Side-chain swaps in an antibody Fv against a YlxR domain-containing protein

Target, a YlxR domain-containing protein or one domain of it: MDPVRTCIGCRSRAPRSSLLRVVAQQSRVLADTSAVLPGRGAWLHPTLECLRLAQRRRAFGRALRVTGELDTSDLENRLNG

Starting Fv, numbered sequentially along each chain: VH: QVQLQQSGAELARPGASVKLSCKASGYTFTDYFINWVKQRTGQGLEWIGEIYPGEGVTYYNEKFKGKATLTADKSSSTAYMQLSSLTSEDSAVYFCTREPAVDDDDIDDREYWGQGTLVTVSA VL: QAVVTQESALTTSPGETVTLTCRSSTGASLEYMGVNWVQEKPDHLFTGLIGGTSNRAPGVPARFSGSLIGDKAALTITGAQTEDEAIYFCALDTPSATVFGGGTKLTVL

This is the structural model for those sequences.
């Protein structure tokens, strides 16, 4: 029914509908709210807590298969409100 | 198959430093954080900090900043913790445990622990 | 800084279901904190049982399950066995630190 994905921040499994898809473009992490952007994606609870956990775990580069630094500031601003 | 082999017991005087080791085998060392945990006799666990050997990134419990220094040697798959300016409060058993850096469904968060290293600080 | 609270001790019997709990002293929701459960047996034998709040580590018996109940994390042992007598710690992952609870001593009689 509702696919289940793992949040890359807290590592809890959750319904895909409760998670935000993120992708890497031009060394930036972008929110893909409609899950339509091409490329490798990862799933994250749309909260600052899970964003910060993913940053601490160094999860974005590994999950998105990108070497080098990734800028998460756009995602931070979106989740901050 | 996964093993975290810790160095032997340490006896030290107040004011000295000791360096503990945690040698990993049976897995890709650079794919995991190594966490360090303190257990004083008859007490619970305190998280000291962690290191990601793949990038050398460290995180410390605020309580242990200035007390503990975490390093790792990728070529020997060994993590180290140096404890400085030792006092009797540092007498404890210290453990290492691994935590995956990758986020997928096969992740075994802190499943494997080292056997512990006893540190005794006495005058 | 943050305090993680667990029952200090629980007693159960073989075959019974027992639930251990873990909460933040602030009463904050644990929904977005990665909760670990770790077992300590005699002579400092530590084994991680649960990560990500509910994910059993490879090889952990199916009688162990993790969940959230209100503002608490729970470790449930369905059909406790005498070998489950141990101390159980929970740990909460926050963005800046990992915080262990005080541990629950489980006696199986």
């Amino acid at each position: 029914m509702d696919p289940v994905r793992t949040c890359i921040g807290c590592r809890s499994r959750a319904p895909r509908s409760s998670l935000l898809r993120v992708v890497a473009q031009q060394s930036r992490v972008l929110a893909d709210t409609s899950a339509v952007l091409p490329g490798r994606g990862a799933w994250l609870h749309p909260t600052l807590e899970c964003l910060r956990l993913a940053q601490r775990r160094r999860a974005f580069g590994r999950a998105l298969r990108v070497t080098g630094e990734l800028d998460t500031s756009d995602l931070e601003n979106r989740l901050n409100g | 198959q996964v093993q975290l082999q810790q160095s032997g017991a340490e006896l030290a005087r107040p004011g000295a430093s000791v360096k503990l080791s945690c040698k990993a085998s049976g897995y890709t060392f650079t794919d995991y954080f190594i966490n360090w945990v303190k257990q004083r006799t008859g007490q619970g666990l305190e998280w000291i900090g962690e290191i990601y050997p793949g990038e050398g990134v460290t995180y410390y419990n605020e309580k242990f900043k200035g007390k503990a220094t975490l390093t790792a040697d990728k070529s020997s798959s060994t993590a180290y913790m140096q404890l400085s300016s030792l006092t009797s409060e540092d007498s404890a058993v210290y453990f290492c445990t691994r935590e995956p850096a990758v986020d997928d469904d096969d992740i075994d968060d802190r499943e494997y622990w080292g056997q512990g290293t006893l540190v005794t600080v006495s005058a | 800084q943050a305090v993680v609270t667990q029952e200090s001790a629980l007693t159960t019997s073989p075959g019974e279901t027992v639930t251990l709990t873990c909460r933040s002293s602030t009463g904050a929701s644990l929904e977005y904190m990665g909760v670990n459960w770790v077992q300590e047996k005699p002579d400092h034998l530590f084994t991680g049982l649960i990560g990500g709040t509910s994910n059993r580590a490879p090889g952990v018996p199916a009688r162990f399950s993790g969940s959230l109940i209100g503002d608490k994390a729970a470790l449930t042992i369905t059909g406790a066995q005498t070998e489950d007598e141990a101390i159980y710690f929970c740990a909460l992952d926050t963005p800046s630190a990992t915080v262990f609870g005080g541990g629950t001593k489980l006696t199986v009689l």

All structures and outcomes here came from computational prediction, and no affinity was measured.

The first variant combined light-chain G52->D and D93->K. Our calculations indicated that the pair strongly disfavored complex formation, and the starting design remained the running best. In CDR-L2, the G52 backbone had hydrogen-bonded to target S12, while D93 in CDR-L3 had formed a salt bridge with target R57. The variant could not be placed reliably on the target. A lysine facing an arginine would plausibly turn attraction into repulsion, but the aspartate might also have crowded the space that glycine left open.

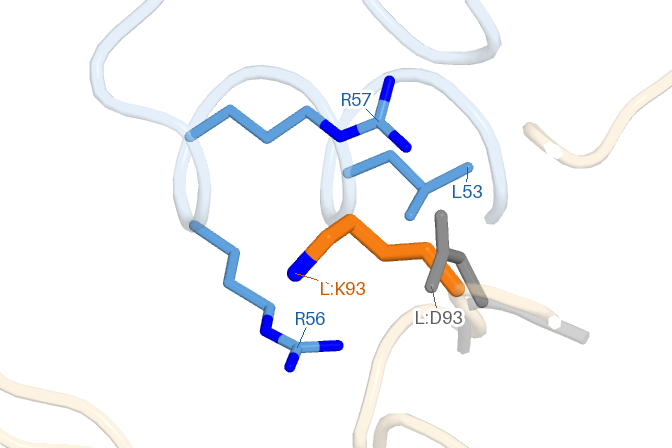
Light-chain D93->K near target L53, R56 and R57, with the old side chain in gray, the new one in orange and target residues in blue. Only one of the repeated predictions is pictured each time, with dashes for its possible hydrogen bonds; the text goes by what most predictions agree on, which may be fewer bonds.

Next came light-chain Y32->E in CDR-L1. According to the prediction, this variant bound the target worse than the running best, and it was dropped. The tyrosine had rested against target H45, T47 and C50, whereas glutamate gave no dependable binding geometry. This patch probably suited a broad ring better than a flexible, charged side chain that is costly to remove from water.

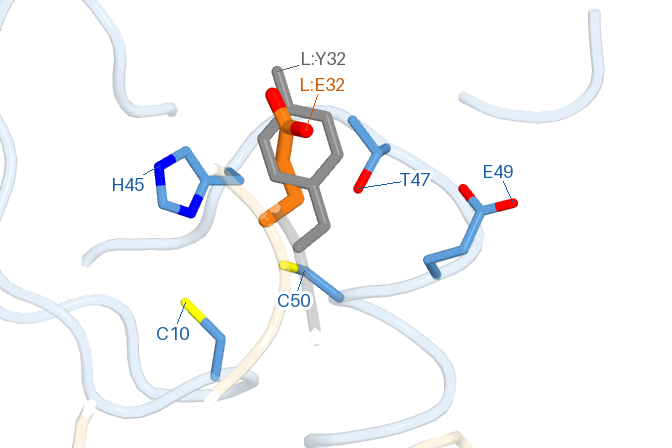
Light-chain Y32->E beside target C10, H45, T47, E49 and C50.

Given heavy-chain D103->S and light-chain A97->V, the binder was expected to bind the target better, and this variant became the running best. In CDR-H3, D103 had lain against target I8, and the serine made no lasting contact. In CDR-L3, valine kept the backbone hydrogen bond that alanine had made to target R56. Elsewhere, heavy-chain D31 settled against target R62 and heavy-chain V102 against target A59. Removing a charge from beside a hydrophobic residue may have helped, as may a branched side chain steadying CDR-L3, but neither swap was tested alone.

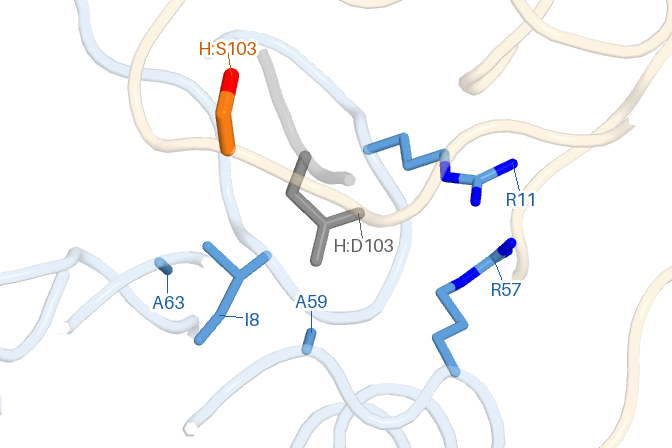
Heavy-chain D103->S with target I8, R11, R57, A59 and A63.

With light-chain G34->Q, the modelled binder held the target far less firmly, so the glycine stayed. This CDR-L1 residue had only grazed target C10, and with glutamine the docking became uncertain. There may have been no room for a side chain, or the loop may have needed a backbone shape that glycine adopts most easily.

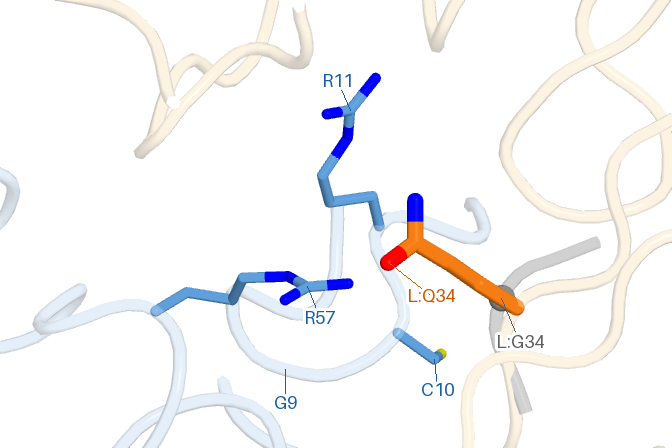
Light-chain G34->Q near target G9, C10, R11 and R57.

Light-chain P95->M in CDR-L3 was scored next. The predicted verdict was a loss, and the swap was discarded. Both proline and methionine leaned against target R52, so the contacts did not explain the difference. Possibly the proline ring had helped hold the loop in shape.

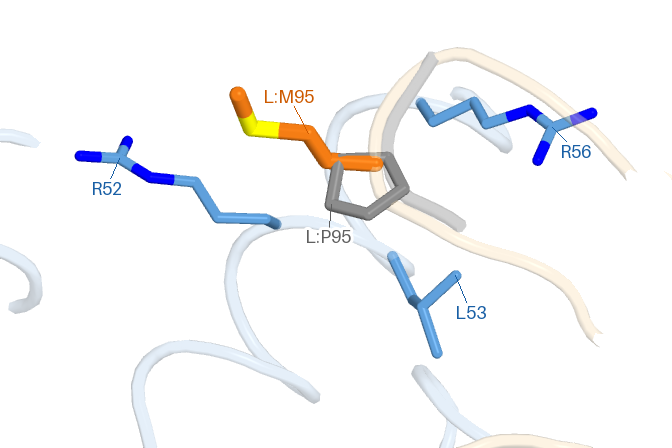
Light-chain P95->M beside target R52, L53 and R56.

Our calculations indicated that heavy-chain D31->E together with heavy-chain D104->H disfavored complex formation, and neither was kept. D31 in CDR-H1 had both touched target R62 and formed a salt bridge with it. Glutamate still touched R62 but lost the bridge, despite having the same charge. Position 104 in CDR-H3 had no persistent contact with either side chain. The lost bridge could have mattered, as could one less negative charge near an arginine-rich target.

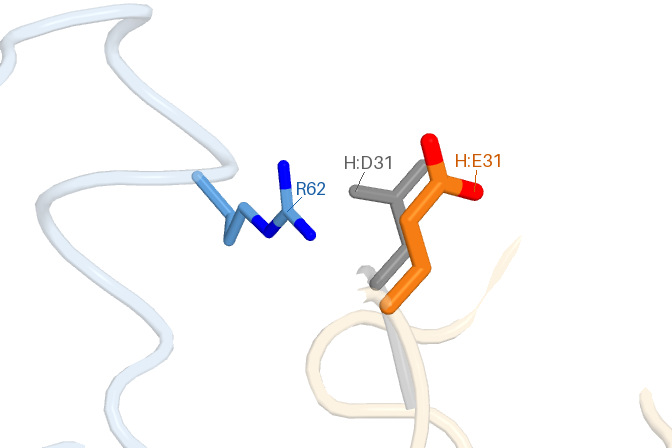
Heavy-chain D31->E next to target R62.

According to the prediction, the variant with light-chain Y32->F and V97->P bound far worse than the running best, which stayed in place. Y32 had covered target H45, T47 and C50, and the V97 backbone had hydrogen-bonded to target R56. No trustworthy complex emerged after the swaps. Phenylalanine kept the ring and lost only the hydroxyl, whereas proline removed the backbone NH and restricted the loop. That made proline the likelier cause, though the pairing left it unproven.

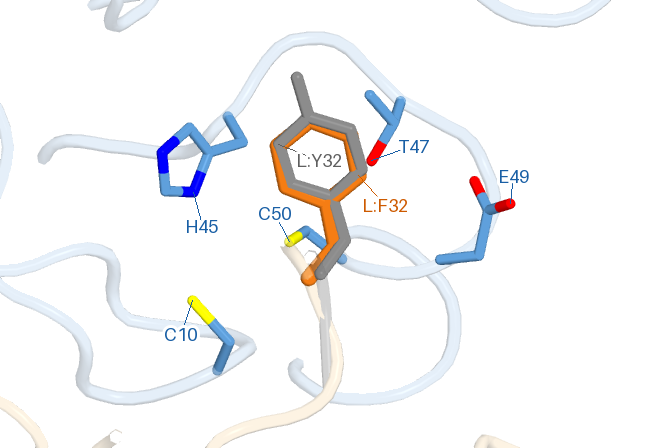
Light-chain Y32->F with target C10, H45, T47, E49 and C50.

Given heavy-chain P100->R and A101->G in CDR-H3, the binder was predicted to bind worse, and the pair was set aside. Arginine preserved the backbone hydrogen bond from position 100 to target R11, but brought its own positive charge close to that residue. A101 had brushed target R11, R57 and R62, and glycine did much the same while also skimming A59. Repulsion between the arginines was a plausible explanation, although both swaps could also have loosened the loop.

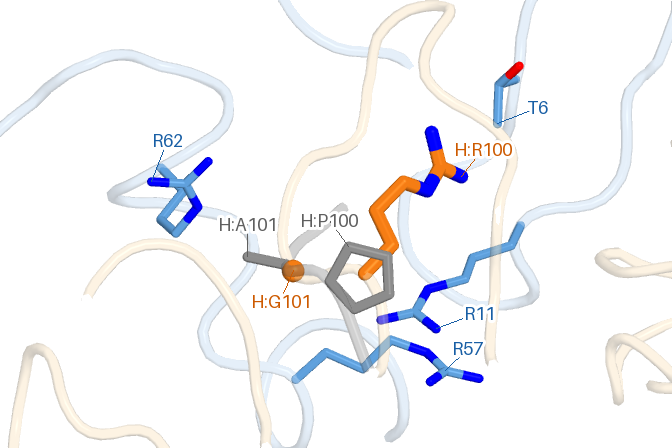
Heavy-chain P100->R and A101->G near target T6, R11, R57 and R62.

With light-chain M33->P and D93->E, the binder held the target about as firmly in the model, and the running best was unchanged. M33 in CDR-L1 had lightly touched target C10 and L53, while proline reached only C10. E93 maintained the salt bridge to target R57, and light-chain Y32 gained contact with target C10. On the heavy chain, Y52 lost its hydrogen bond to target R62 and D109 its salt bridge to target R11, but R110 no longer sat close to the like-charged target R56. These shifts may have roughly cancelled.

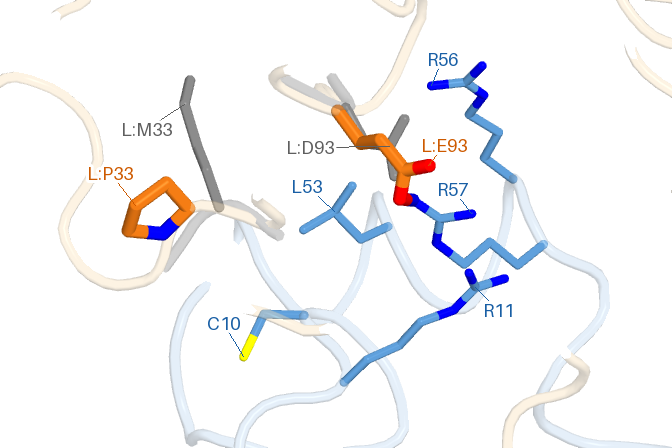
Light-chain M33->P and D93->E with target C10, R11, L53, R56 and R57.

Heavy-chain E99->K was scored with light-chain Y32->L. The computed verdict was a loss, and both were dropped. E99 in CDR-H3 had formed salt bridges with target R11 and R57, whereas lysine placed a positive charge near target R56 and R57. Leucine retained the contacts with target H45 and C50 but not T47. Hydrogen bonds also disappeared from heavy-chain Y52, Y59 and P100 to target R62, R56 and R11, respectively. The charge reversal looked the more damaging change, but the smaller side chain at 32 may have contributed.

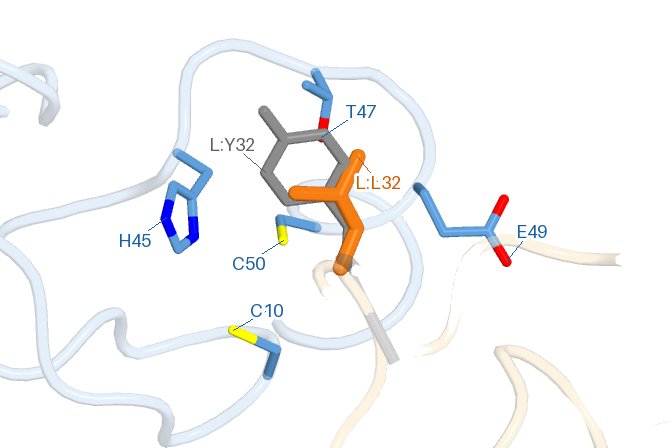
Light-chain Y32->L beside target C10, H45, T47, E49 and C50.

Our calculations indicated that heavy-chain D109->G combined with light-chain D93->E strongly disfavored complex formation, and the running best stood. D109 in CDR-H3 had formed a salt bridge with target R11, as D93 had with target R57. The variant's position on the target was too uncertain to assign contacts. Glycine removed a carboxylate and added flexibility to a long loop, probably a larger disturbance than lengthening the acid at 93.

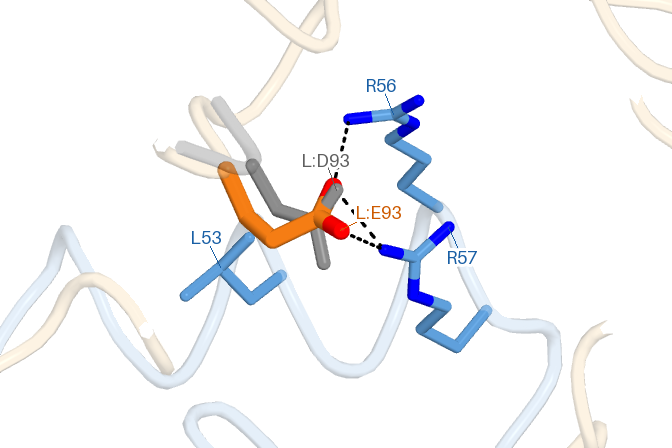
Light-chain D93->E near target L53, R56 and R57.

Light-chain D93->E was then tried alone. According to the prediction, it bound better than the running best, which it replaced. The salt bridge with target R57 persisted, and heavy-chain D104 now lay against target T6 and hydrogen-bonded to its backbone. Meanwhile, heavy-chain D31 lost its packing and salt bridge with target R62, and heavy-chain Y52 lost its hydrogen bond there. The longer acid may have let the Fv sit differently while still reaching R57. This result also suggested that D109->G had driven the preceding loss, and that M33->P had offset the benefit of E93.

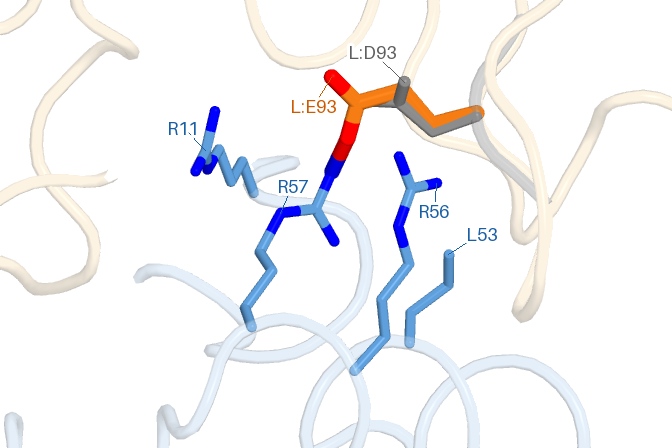
Light-chain D93->E with target R11, L53, R56 and R57.

Given light-chain E31->K in CDR-L1, the binder was expected to bind about the same, and the swap was not adopted. Neither side chain engaged the target consistently, although heavy-chain P100 lost its packing against target R11. The charge reversal was presumably tolerated because it lay away from the target's arginines.

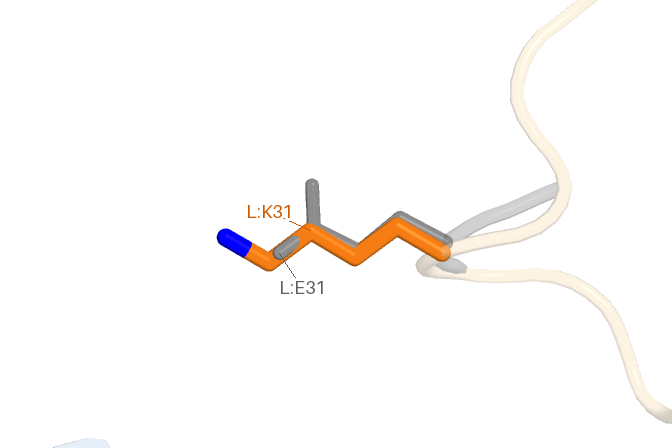
Light-chain E31->K, with no target residue near enough to be drawn.

With heavy-chain E55->L and light-chain T98->G, the modelled binder held the target far less firmly, and both were rejected. E55 in CDR-H2 had formed a salt bridge with target R58 while sitting near the like-charged target E69. T98 in CDR-L3 had hydrogen-bonded to target R56. The variant had no credible docked arrangement. Any relief from repulsion was apparently outweighed by removing polar partners of these arginines, though the two swaps could not be separated.

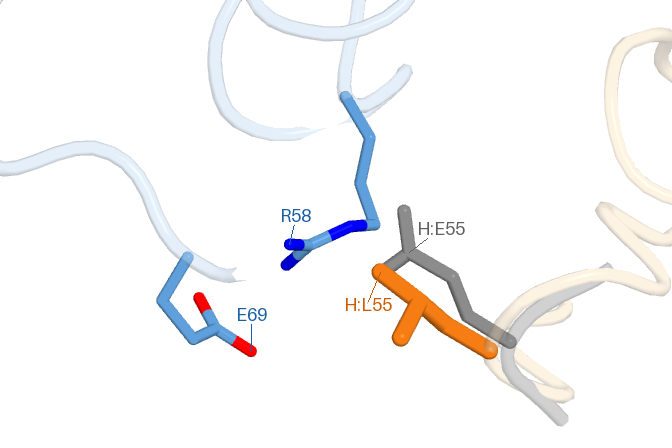
Heavy-chain E55->L near target R58 and E69.

Heavy-chain A101->G was scored with light-chain T53->A. The predicted verdict was a gain, and the variant became the running best. A101 had just reached target R11, and glycine also brushed target R62. T53 in CDR-L2 had skimmed target S12, while alanine made no regular contact. Heavy-chain E99 picked up a salt bridge with target R57, and heavy-chain V102 came to rest against the same arginine. Glycine may have let CDR-H3 settle closer when P100 was retained, but its share of the gain was not isolated.

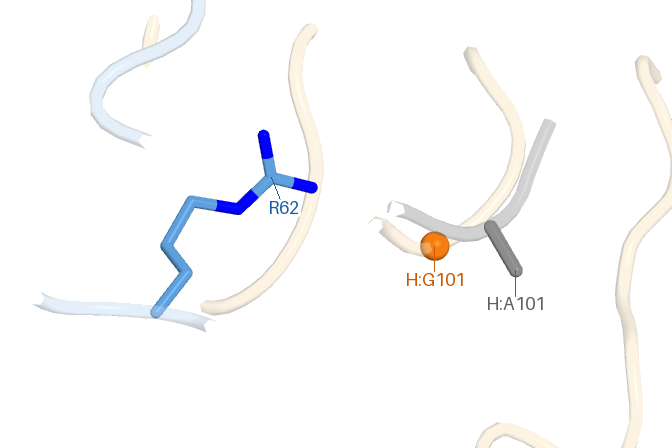
Heavy-chain A101->G beside target R62.

That variant was the best overall, with a confidently modelled interface and far better predicted binding than the start. It carried heavy-chain A101->G and D103->S, and light-chain T53->A, D93->E and A97->V.

Final Fv: VH: QVQLQQSGAELARPGASVKLSCKASGYTFTDYFINWVKQRTGQGLEWIGEIYPGEGVTYYNEKFKGKATLTADKSSSTAYMQLSSLTSEDSAVYFCTREPGVSDDDIDDREYWGQGTLVTVSA VL: QAVVTQESALTTSPGETVTLTCRSSTGASLEYMGVNWVQEKPDHLFTGLIGGASNRAPGVPARFSGSLIGDKAALTITGAQTEDEAIYFCALETPSVTVFGGGTKLTVL

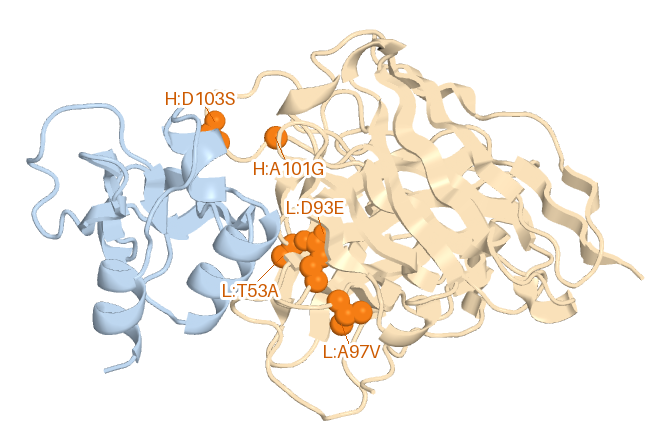
The whole final complex, with the target in pale blue, the binder in pale orange and side chains that differ from the start as orange spheres.

The predictions favored a binder that met this target's arginines with well-placed acids. In the final model, light-chain E93 paired with target R57, and heavy-chain E99 with R11 and R57. Heavy-chain E50 paired with target R56, E55 with R58, D104 with R13, and D105 with R40 and R65. Reach mattered as well as charge, since glutamate was preferred to aspartate at light-chain 93. Target R56 also drew hydrogen bonds from light-chain T98 and the backbones of light-chain T94 and V97.

Around those polar contacts, the models favored rings and compact nonpolar side chains. Light-chain Y32 covered the target patch from H45 to C50, and light-chain P95 met target R52. Heavy-chain F33 and Y52 lay along target R58 and R62, and heavy-chain V102 against target R57, A59, R62 and A63.

Single swaps argued against an acid at light-chain 32, glutamine in place of light-chain G34 and methionine in place of light-chain P95. Paired swaps argued, less directly, against positive charges at light-chain 93 or heavy-chain 99 and 100, and against proline at light-chain 97. They also cautioned against stripping the side chains of heavy-chain E55 or light-chain T98, or of heavy-chain D109, although its salt bridge was absent from the final model.